How does an antibody grip a surface where acidic and basic side chains lie among hydrophobic ones? It has to cover the greasy patches without stripping water from charges it cannot partner. That is the problem posed by this target, a copper resistance protein NlpE N-terminal domain-containing protein from Alloalcanivorax.

Target sequence: MKKALYTLGLAGTLALAACQSQPMDPKASSTVYQGVLPCADCAGIKTTLTLYRDQDGKASRYELDQTYLGKGREKDRDSDKGNWAVQHTDMDGRDYPVFVLNPDQPDEQMRFLQNATNAVELLNAEGQRIDSEFNYTLMQQ

Starting antibody Fv: VH: QVQLQQWGAGLLKPSETLSLTCAVYGGSLSDVIWSWIRQPPGKGLEWIGEIREDGSTTYNPSLKSRVTMSVDTSKNQFSLKVSSVTAADTAVYFCARLDLDDSEMAVWGKGTTVTVSS VL: QSVLTQPPSASGTPGQRVSISCSGSSSNIKRGSVWWYQQLPGTAPKLLIFGNDKRPSGVPDRFSGSKSGTSASLAISGLRSEDEADYYCAAGDLYTQVIVFGTGTKVTVL

The two are predicted to dock like this:
Amino acid sequence: MKKALYTLGLAGTLALAACQSQPMDPKASSTVYQGVLPCADCAGIKTTLTLYRDQDGKASRYELDQTYLGKGREKDRDSDKGNWAVQHTDMDGRDYPVFVLNPDQPDEQMRFLQNATNAVELLNAEGQRIDSEFNYTLMQQ
Amino acid sequence: QVQLQQWGAGLLKPSETLSLTCAVYGGSLSDVIWSWIRQPPGKGLEWIGEIREDGSTTYNPSLKSRVTMSVDTSKNQFSLKVSSVTAADTAVYFCARLDLDDSEMAVWGKGTTVTVSS
Amino acid sequence: QSVLTQPPSASGTPGQRVSISCSGSSSNIKRGSVWWYQQLPGTAPKLLIFGNDKRPSGVPDRFSGSKSGTSASLAISGLRSEDEADYYCAAGDLYTQVIVFGTGTKVTVL
């Protein structure tokens, strides 16, 4: 086990990159956030955001699964995948992480403010907190 | 099975308040979202806002300062008011239930023509 | 306020296929459900498609919907003279909770 990983690592920098190509790197981690987002034409959108990090702790891929809720509504699910990144914003003199989905695709972006260690809050398209009485927070599972 | 009947004044002068009412038959106001939509002559549909039975509302930002919606649960009705009307508010106004789920839940009133004199 | 962009017109002869595009954004079409309405002159809109691609009872299967990314499409196959109407897409906005209608497409049967 460790000798095989060493051998792949010692095969050079390209071999280390090849080891990182495994779909289920056992050293990779994920964080799952879940909550119910507001919906203009339904009772809510059950949202599960999964953020993957590679073995170095760097942002890699995300998965976003959404289920529309409401009386008379059948299961209606959307799934989305892509890359994400950590950015930072200053709010009232304090620095906060912002998780940005699809950082290289402006029309596909979503932004989540990490204002607590176990929660993220959806931001609007301008990266600002949504001025609303509705709840936009996803809780870590 | 759900049917909507709507009524209200059809001819207004500038600065008056538009007031429309929609009655719900064959269904209840509860557990659903009720909407008003308008369509100026020869133009497209514009969503005005929505209201739930508990009275909570969401309005089109372009109209929000002039729009008020309300419910009367005892009469199974919901209403729209648009203050300070101008000729730009001339349109056919529809009440509707815009539910996207499970077949036939979407239902529209027949429309009320509102004309604001210039 | 956001709007969903549709071509102003489309046309075909009886039996042809006509497609209508609907361009939106990540806040509405990509993240939400799309529906389509048919409106005959002087009438209220009639629902053709809900949940992106589902037909209500009584809507012929020659009407079909799809979406990809921030765009949606309505297709009318086997075009008939009674299909001459205005067509609107619609979607809800994730951030504002506003429902946005498309600009509308007039379909003409030649």
């Amino acid at each position: 086990m460790k000798k095989a990983l060493y051998t792949l690592g010692l095969a050079g920098t390209l071999a280390l990159a090849a080891c990182q190509s495994q779909p289920m790197d056992p050293k990779a981690s994920s964080t799952v956030y879940q909550g119910v987002l507001p919906c203009a034409d339904c009772a809510g959108i059950k949202t599960t955001l999964t953020l993957y990090r590679d073995q170095d702790g760097k942002a890699s891929r995300y998965e976003l699964d959404q289920t529309y809720l409401g009386k008379g509504r059948e299961k209606d699910r959307d799934s989305d995948k892509g890359n994400w990144a950590v950015q930072h914003t200053d709010m009232d003199g304090r620095d906060y992480p912002v998780f940005v989905l699809n950082p290289d695709q402006p029309d596909e972006q979503m932004r989540f403010l990490q204002n607590a260690t176990n929660a993220v809050e959806l931001l609007n398209a301008e990266g600002q907190r949504i001025d609303s009485e509705f709840n936009y927070t996803l809780m870590q599972q | 099975q759900v049917q909507l009947q709507q009524w209200g004044a059809g001819l207004l002068k500038p600065s008056e308040t538009l007031s429309l009412t929609c009655a719900v038959y064959g269904g209840s106001l509860s557990d659903v979202i009720w909407s008003w939509i308008r369509q100026p002559p020869g133009k497209g549909l514009e969503w005005i806002g929505e209201i739930r039975e508990d009275g909570s509302t969401t309005y089109n930002p372009s109209l929000k300062s002039r729009v008020t919606m309300s419910v009367d649960t005892s009469k199974n009705q919901f209403s729209l008011k648009v203050s300070s009307v101008t000729a730009a508010d001339t349109a056919v106004y529809f009440c509707a239930r815009l539910d996207l789920d499970d077949s036939e839940m979407a239902v529209w009133g027949k429309g009320t023509t509102v004309t604001v004199s210039s | 306020q956001s709007v969903l962009t549709q071509p102003p017109s489309a046309s075909g002869t009886p039996g042809q296929r006509v497609s209508i595009s609907c361009s939106g954004s990540s806040s509405n079409i990509k993240r939400g459900s799309v529906w389509w309405y048919q409106q005959l002159p002087g009438t209220a809109p009639k629902l053709l498609i809900f949940g992106n691609d589902k037909r209500p009872s009584g809507v012929p299967d020659r009407f079909s919907g799809s979406k990809s990314g921030t765009s949606a499409s309505l297709a009318i196959s086997g075009l008939r003279s009674e299909d001459e109407a205005d067509y609107y897409c619609a979607a809800g906005d994730l951030y504002t909770q506003v429902i946005v209608f498309g600009t509308g497409t007039k379909v003409t049967v030649l």

All structures and binding effects here are computed rather than measured, and they may be mistaken. The prefixes H: and L: mark the binder's heavy and light chains, target residues have no prefix, and numbering is sequential along each chain. Each variant is built on the current lead and compared with it.

Should L:R31W be avoided? No, it is predicted to boost binding. In CDR-L1, L:Arg31 forms a salt bridge with Asp80, hydrogen bonds with Tyr68 and Glu108, and rests against Met110. Tryptophan instead lies against Leu64, Asp80, Glu108, Gln109 and Met110, and hydrogen bonds to the Gln109 backbone. Covering this partly hydrophobic patch with a broad ring appears to outweigh the lost charge pair. The variant becomes the current lead.

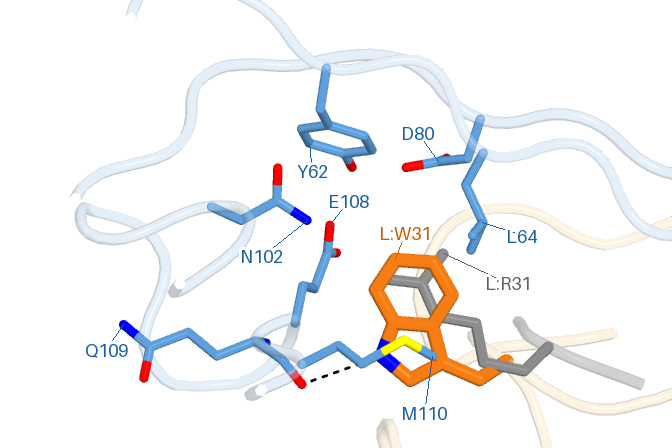
L:R31W near Leu64, Asp80, Gln109 and Met110, with the old side chain gray, the new one orange and target residues blue. These views use one predicted model apiece and draw its polar contacts as dashes; the text counts only contacts that most of the models share.

Does H:I33F favour or disfavour binding? It disfavours binding in the prediction. This CDR-H1 side chain shifts its contact from Cys42 to Ala40, and H:Arg52 loses a hydrogen bond to the Cys39 backbone. The rigid ring may sit awkwardly against this target loop, and isoleucine stays.

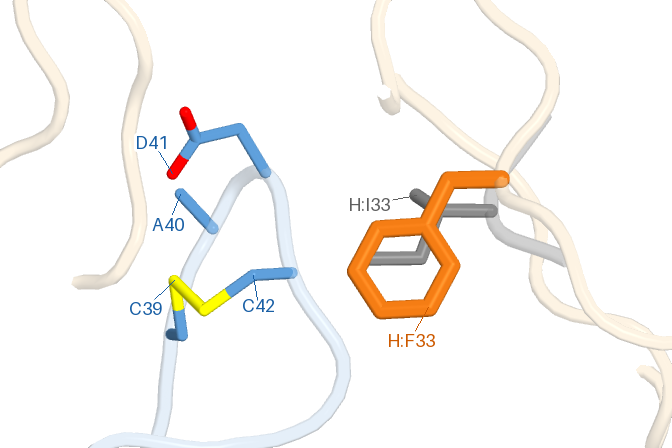
H:I33F beside Cys39, Ala40, Asp41 and Cys42.

Does the H:D102G/L:K30I variant hold the target more tightly? Seemingly not; its predicted grip loosens sharply. In the current lead, H:Asp102 of CDR-H3 touches Lys71, while L:Lys30 of CDR-L1 forms salt bridges with Asp80 and Glu108. The variant cannot be placed reliably on the target. Removing a positive charge from between acids is a plausible cause, though the glycine could also contribute.

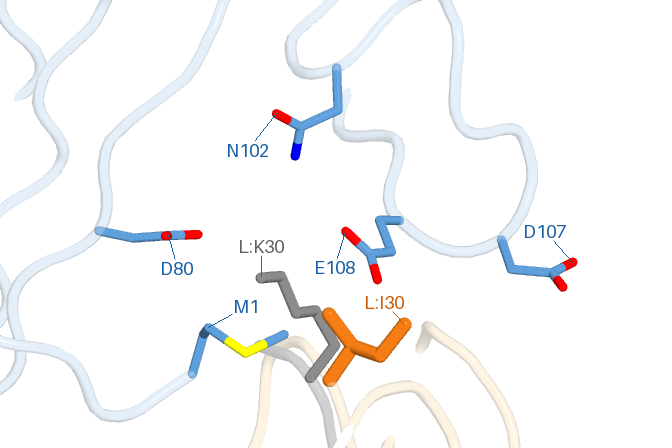
L:K30I with Asp80, Asp107 and Glu108.

Is binding tighter or looser after L:G32D/L:L94K? Much looser, as modelled. Beforehand, L:Gly32 grazes Tyr68 and L:Leu94 of CDR-L3 leans on Leu122; afterwards, no dependable bound structure emerges. Both mutations bring charge to largely hydrophobic neighbours, so either could be responsible.

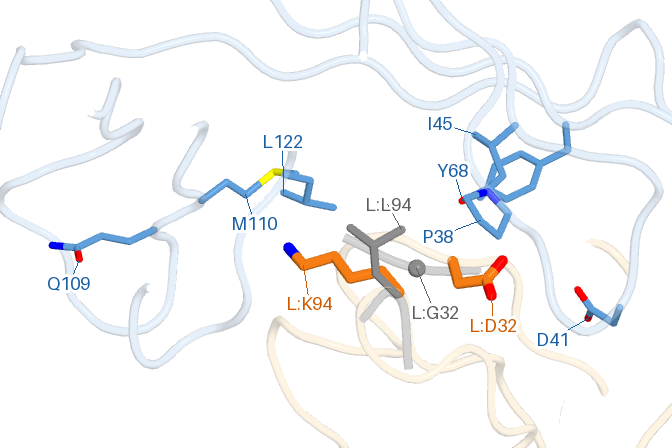
L:G32D/L:L94K with Ile45, Tyr68, Met110 and Leu122.

Would H:D102A be worth keeping? Not especially; predicted binding barely changes. Aspartate contacts Lys71, whereas alanine contacts neighbouring Gly72. The acid seems dispensable, but the current lead stays as it is.

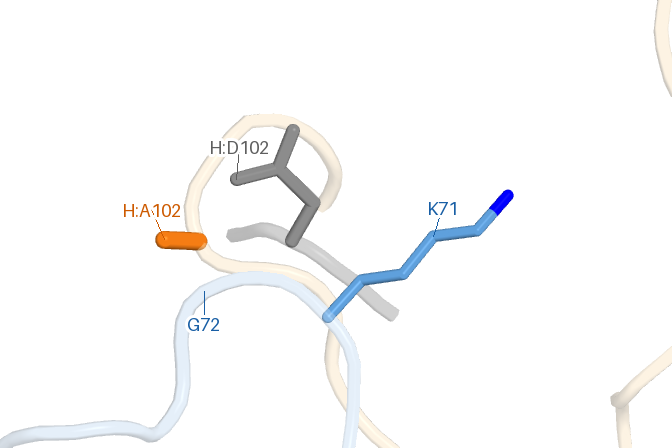
H:D102A beside Lys71 and Gly72.

Should L:W31I be avoided? Yes, predicted binding drops steeply. Tryptophan spans the patch around Leu64 and Met110 and bonds to the Gln109 backbone, while the isoleucine variant has no trustworthy docked position. Hydrophobicity alone is apparently insufficient: a short, branched side chain offers neither the ring's reach nor its hydrogen bond donor.

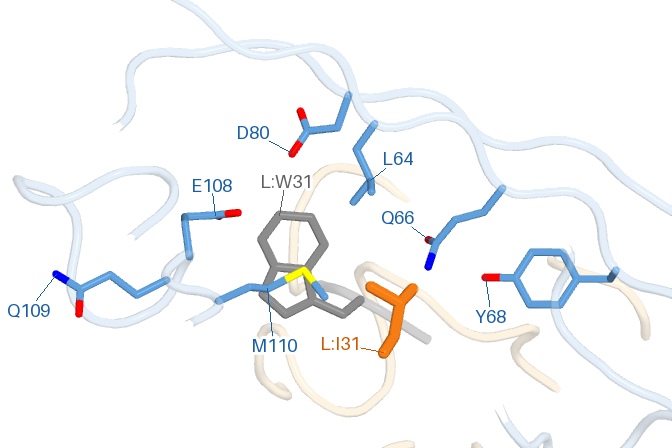
L:W31I among Leu64, Asp80, Gln109 and Met110.

Does H:D101Y favour or disfavour binding? It is predicted to do neither, and is not kept. Both aspartate and tyrosine merely brush Lys71 from CDR-H3. A large ring presumably adds little when it finds no surface to settle against.

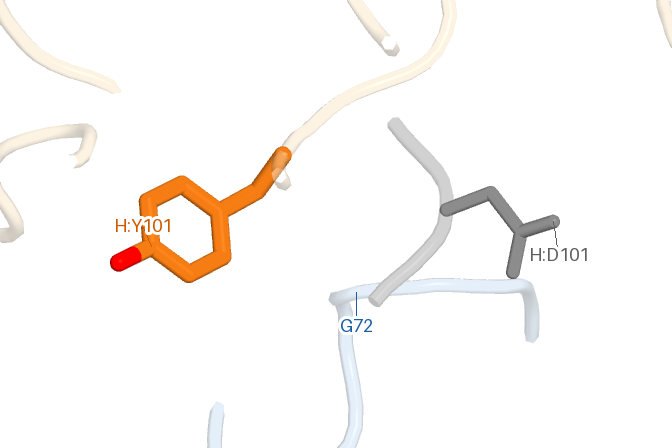
H:D101Y near Gly72, with the old binder laid onto the new pose.

Does the L:W31K variant hold on more tightly? Seemingly not; its computed grip is far weaker. The tryptophan's contacts around Asp80 and Met110 give way to an uncertain binding arrangement. Since arginine does support a defined interface here, positive charge alone seems inadequate. Arginine and tryptophan share a flat, hydrogen-bonding group that lysine and isoleucine lack, which may be what this patch prefers.

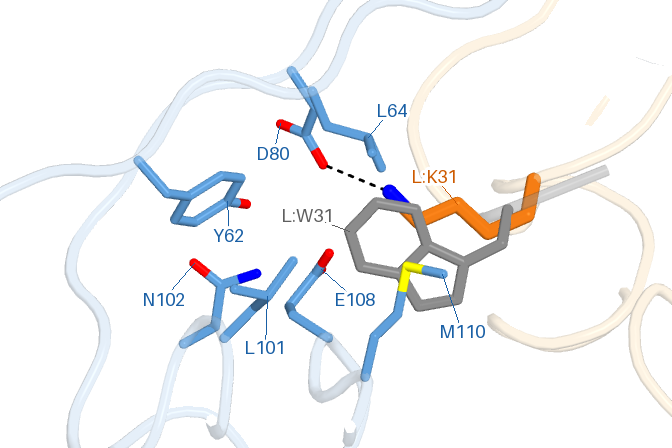
L:W31K among Leu64, Asp80, Glu108 and Met110.

Is binding tighter or looser after L:G51F? Tighter, by prediction. Glycine in CDR-L2 scarcely reaches Asp76, whereas phenylalanine nestles against Tyr68, Asp76 and Arg77. The ring probably fills unused space, which would offset the loss of L:Ser26's contact with Glu108. This variant is now the current lead.

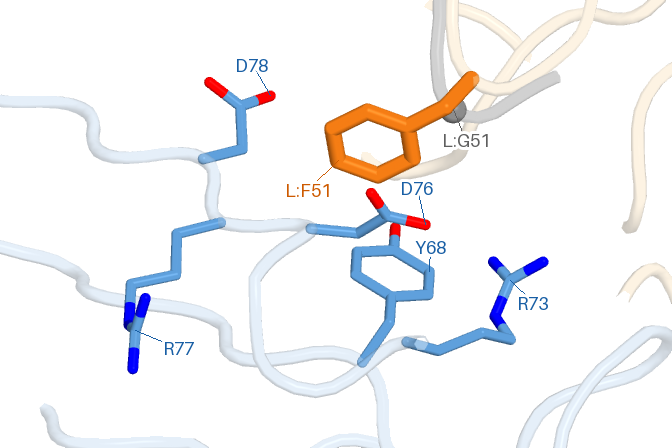
L:G51F with Tyr68, Asp76, Arg77 and Asp78.

Would H:E53D/L:S33A be worth keeping? Not especially; modelled binding stays about level. H:Glu53 in CDR-H2 has no consistent partner, and aspartate only skims Lys71. In CDR-L1, alanine rests on Tyr68 as serine does. A salt bridge appears between H:Asp99 and Lys75 without evident benefit, and the pair is set aside.

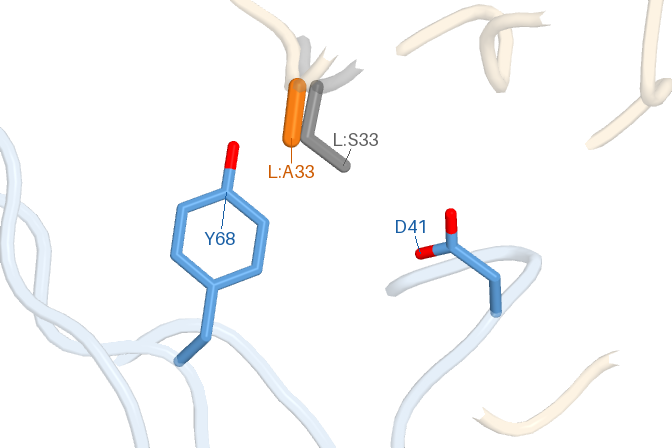
L:S33A beside Asp41 and Tyr68.

Should H:W34L/L:S33A be avoided? No, it improves predicted binding. Neither tryptophan nor leucine at the CDR-H1 position steadily touches the target. L:Ala33 keeps the Tyr68 contact and adds a hydrogen bond through its own backbone, while H:Leu98 reaches Asp41 and H:Leu100 reaches Cys42 and Ala43. The smaller H:Leu34 may let CDR-H3 settle differently, but neither mutation is tested alone. Both join the current lead.

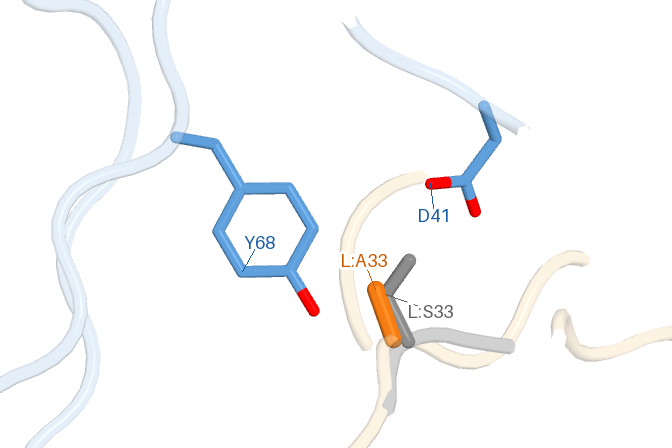
L:S33A, from the H:W34L/L:S33A variant, with Asp41 and Tyr68.

Does L:F51M favour or disfavour binding? It is expected to disfavour it. Phenylalanine now covers Tyr68, Asp76, Arg77 and Asp78, but methionine retains only Tyr68 and Asp76. A flexible chain seems a poor substitute for a flat ring along this strand, and phenylalanine remains.

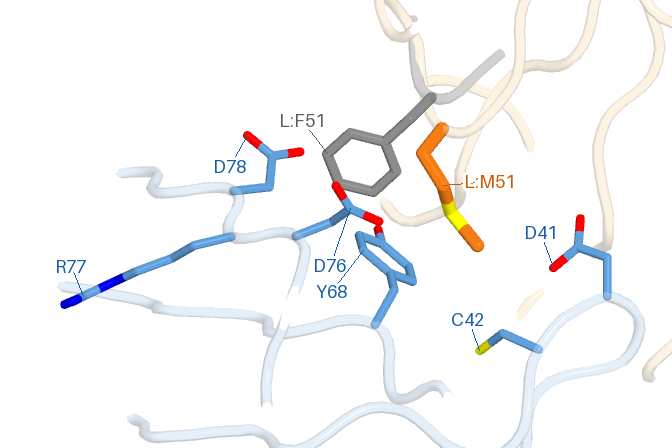
L:F51M with Tyr68, Asp76, Arg77 and Asp78.

Does the H:I33M/H:R52T variant hold the target more tightly? Seemingly not; its predicted grip stays similar. H:Ile33's contact with Asp41 becomes a glancing approach by methionine to Cys39, Ala40 and Cys42. In CDR-H2, threonine gives up arginine's hydrogen bonds to the Cys39 and Cys42 backbones. The contacts do not explain why this costs so little, and neither mutation is kept.

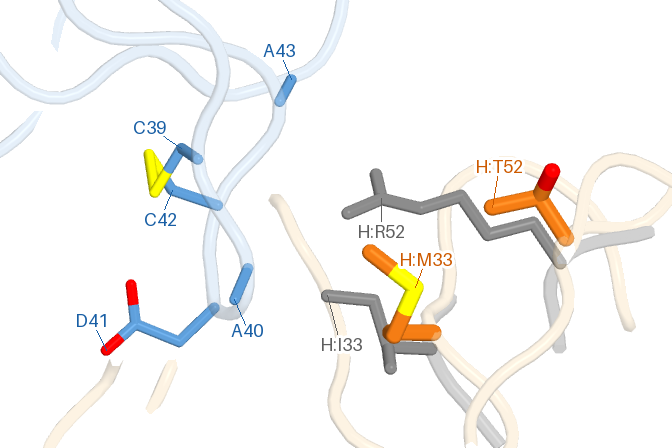
H:I33M/H:R52T along the target segment from Cys39 to Ala43.

Is binding tighter or looser after L:K54E? Looser, as computed. L:Lys54 in CDR-L2 forms a salt bridge with Asp76, while glutamate makes only faint contact with Arg73 and Lys75. H:Asp31 also loses its salt bridge to Lys71. Reversing the charge beside Asp76 is the likely problem, and lysine stays.

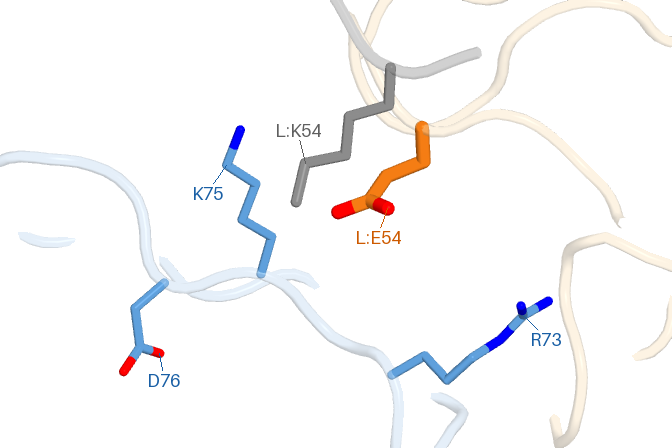
L:K54E near Arg73, Lys75 and Asp76.

Would H:M105S/H:A106K/L:G32L/L:V98T be worth keeping? Yes, predicted binding improves. Of the original residues, only L:Gly32 has even a light contact, with Tyr68. Now H:Lys106 in CDR-H3 forms a salt bridge with Asp41, L:Leu32 brushes Ile45, Gln66 and Tyr68, and L:Thr98 in CDR-L3 grazes Ala40. H:Ser105 finds no steady partner. Elsewhere, H:Arg52 loses its bonds to the cysteine backbones, and H:Glu50 bonds to the Asp41 backbone, bringing like charges close. The new lysine may ease that repulsion, though no single mutation can be credited. All four are carried forward.

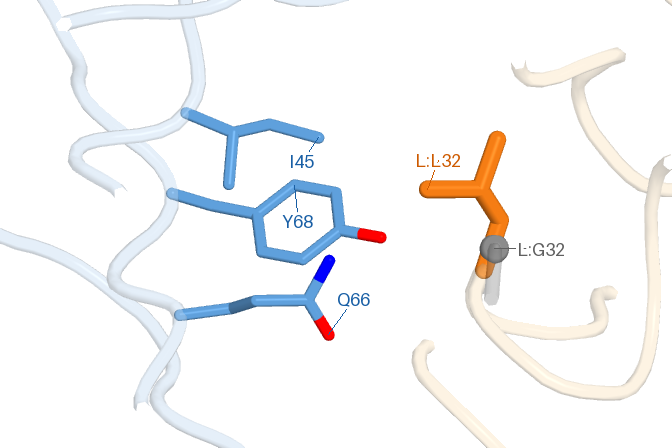
L:G32L with Ile45, Gln66 and Tyr68.

Which design comes out best overall? It combines H:W34L/H:M105S/H:A106K with L:R31W/L:G32L/L:S33A/L:G51F/L:V98T, and is predicted to bind far better than the start, with a confidently modelled interface.

Final design: VH: QVQLQQWGAGLLKPSETLSLTCAVYGGSLSDVILSWIRQPPGKGLEWIGEIREDGSTTYNPSLKSRVTMSVDTSKNQFSLKVSSVTAADTAVYFCARLDLDDSESKVWGKGTTVTVSS VL: QSVLTQPPSASGTPGQRVSISCSGSSSNIKWLAVWWYQQLPGTAPKLLIFFNDKRPSGVPDRFSGSKSGTSASLAISGLRSEDEADYYCAAGDLYTQTIVFGTGTKVTVL

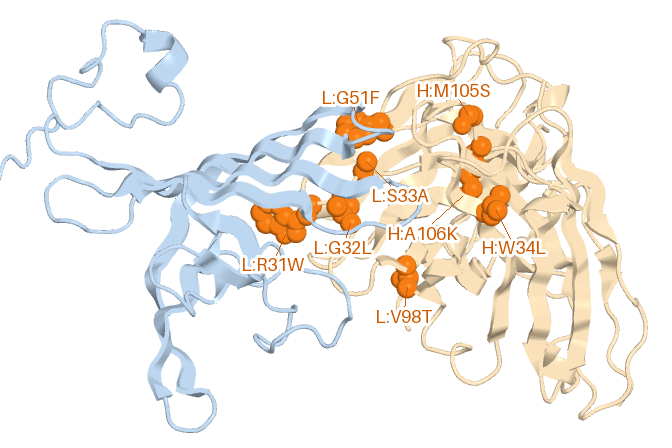
The whole final complex, with the target pale blue, the binder pale orange and side chains that differ from the start as orange spheres.

What does this target want from a binder? The predictions favour aromatic rings at two light-chain positions: L:Trp31 against Leu64, Gln109 and Met110, and L:Phe51 against Tyr68 and the strand from Asp76 to Asp78. The favoured design also sets lysines opposite acids, with L:Lys30 at Asp80 and Glu108, L:Lys54 at Asp76 and H:Lys106 at Asp41, although only L:Lys54 is tested alone. L:Leu94 and L:Tyr95 cover the Leu122 region, L:Gln97 meets Phe134 and Tyr136, and H:Ile33, H:Leu98 and H:Leu100 line the stretch from Asp41 to Ala43. H:Asp101 and H:Asp102 each tolerate a substitution with little predicted effect.

The predictions argue against replacing L:Trp31 or L:Phe51 with nonaromatic side chains, putting phenylalanine in place of H:Ile33, or making L:Lys54 acidic. Less certainly, because these changes come in pairs, they also discourage removing the charge of L:Lys30 or adding charge at light-chain positions 32 and 94.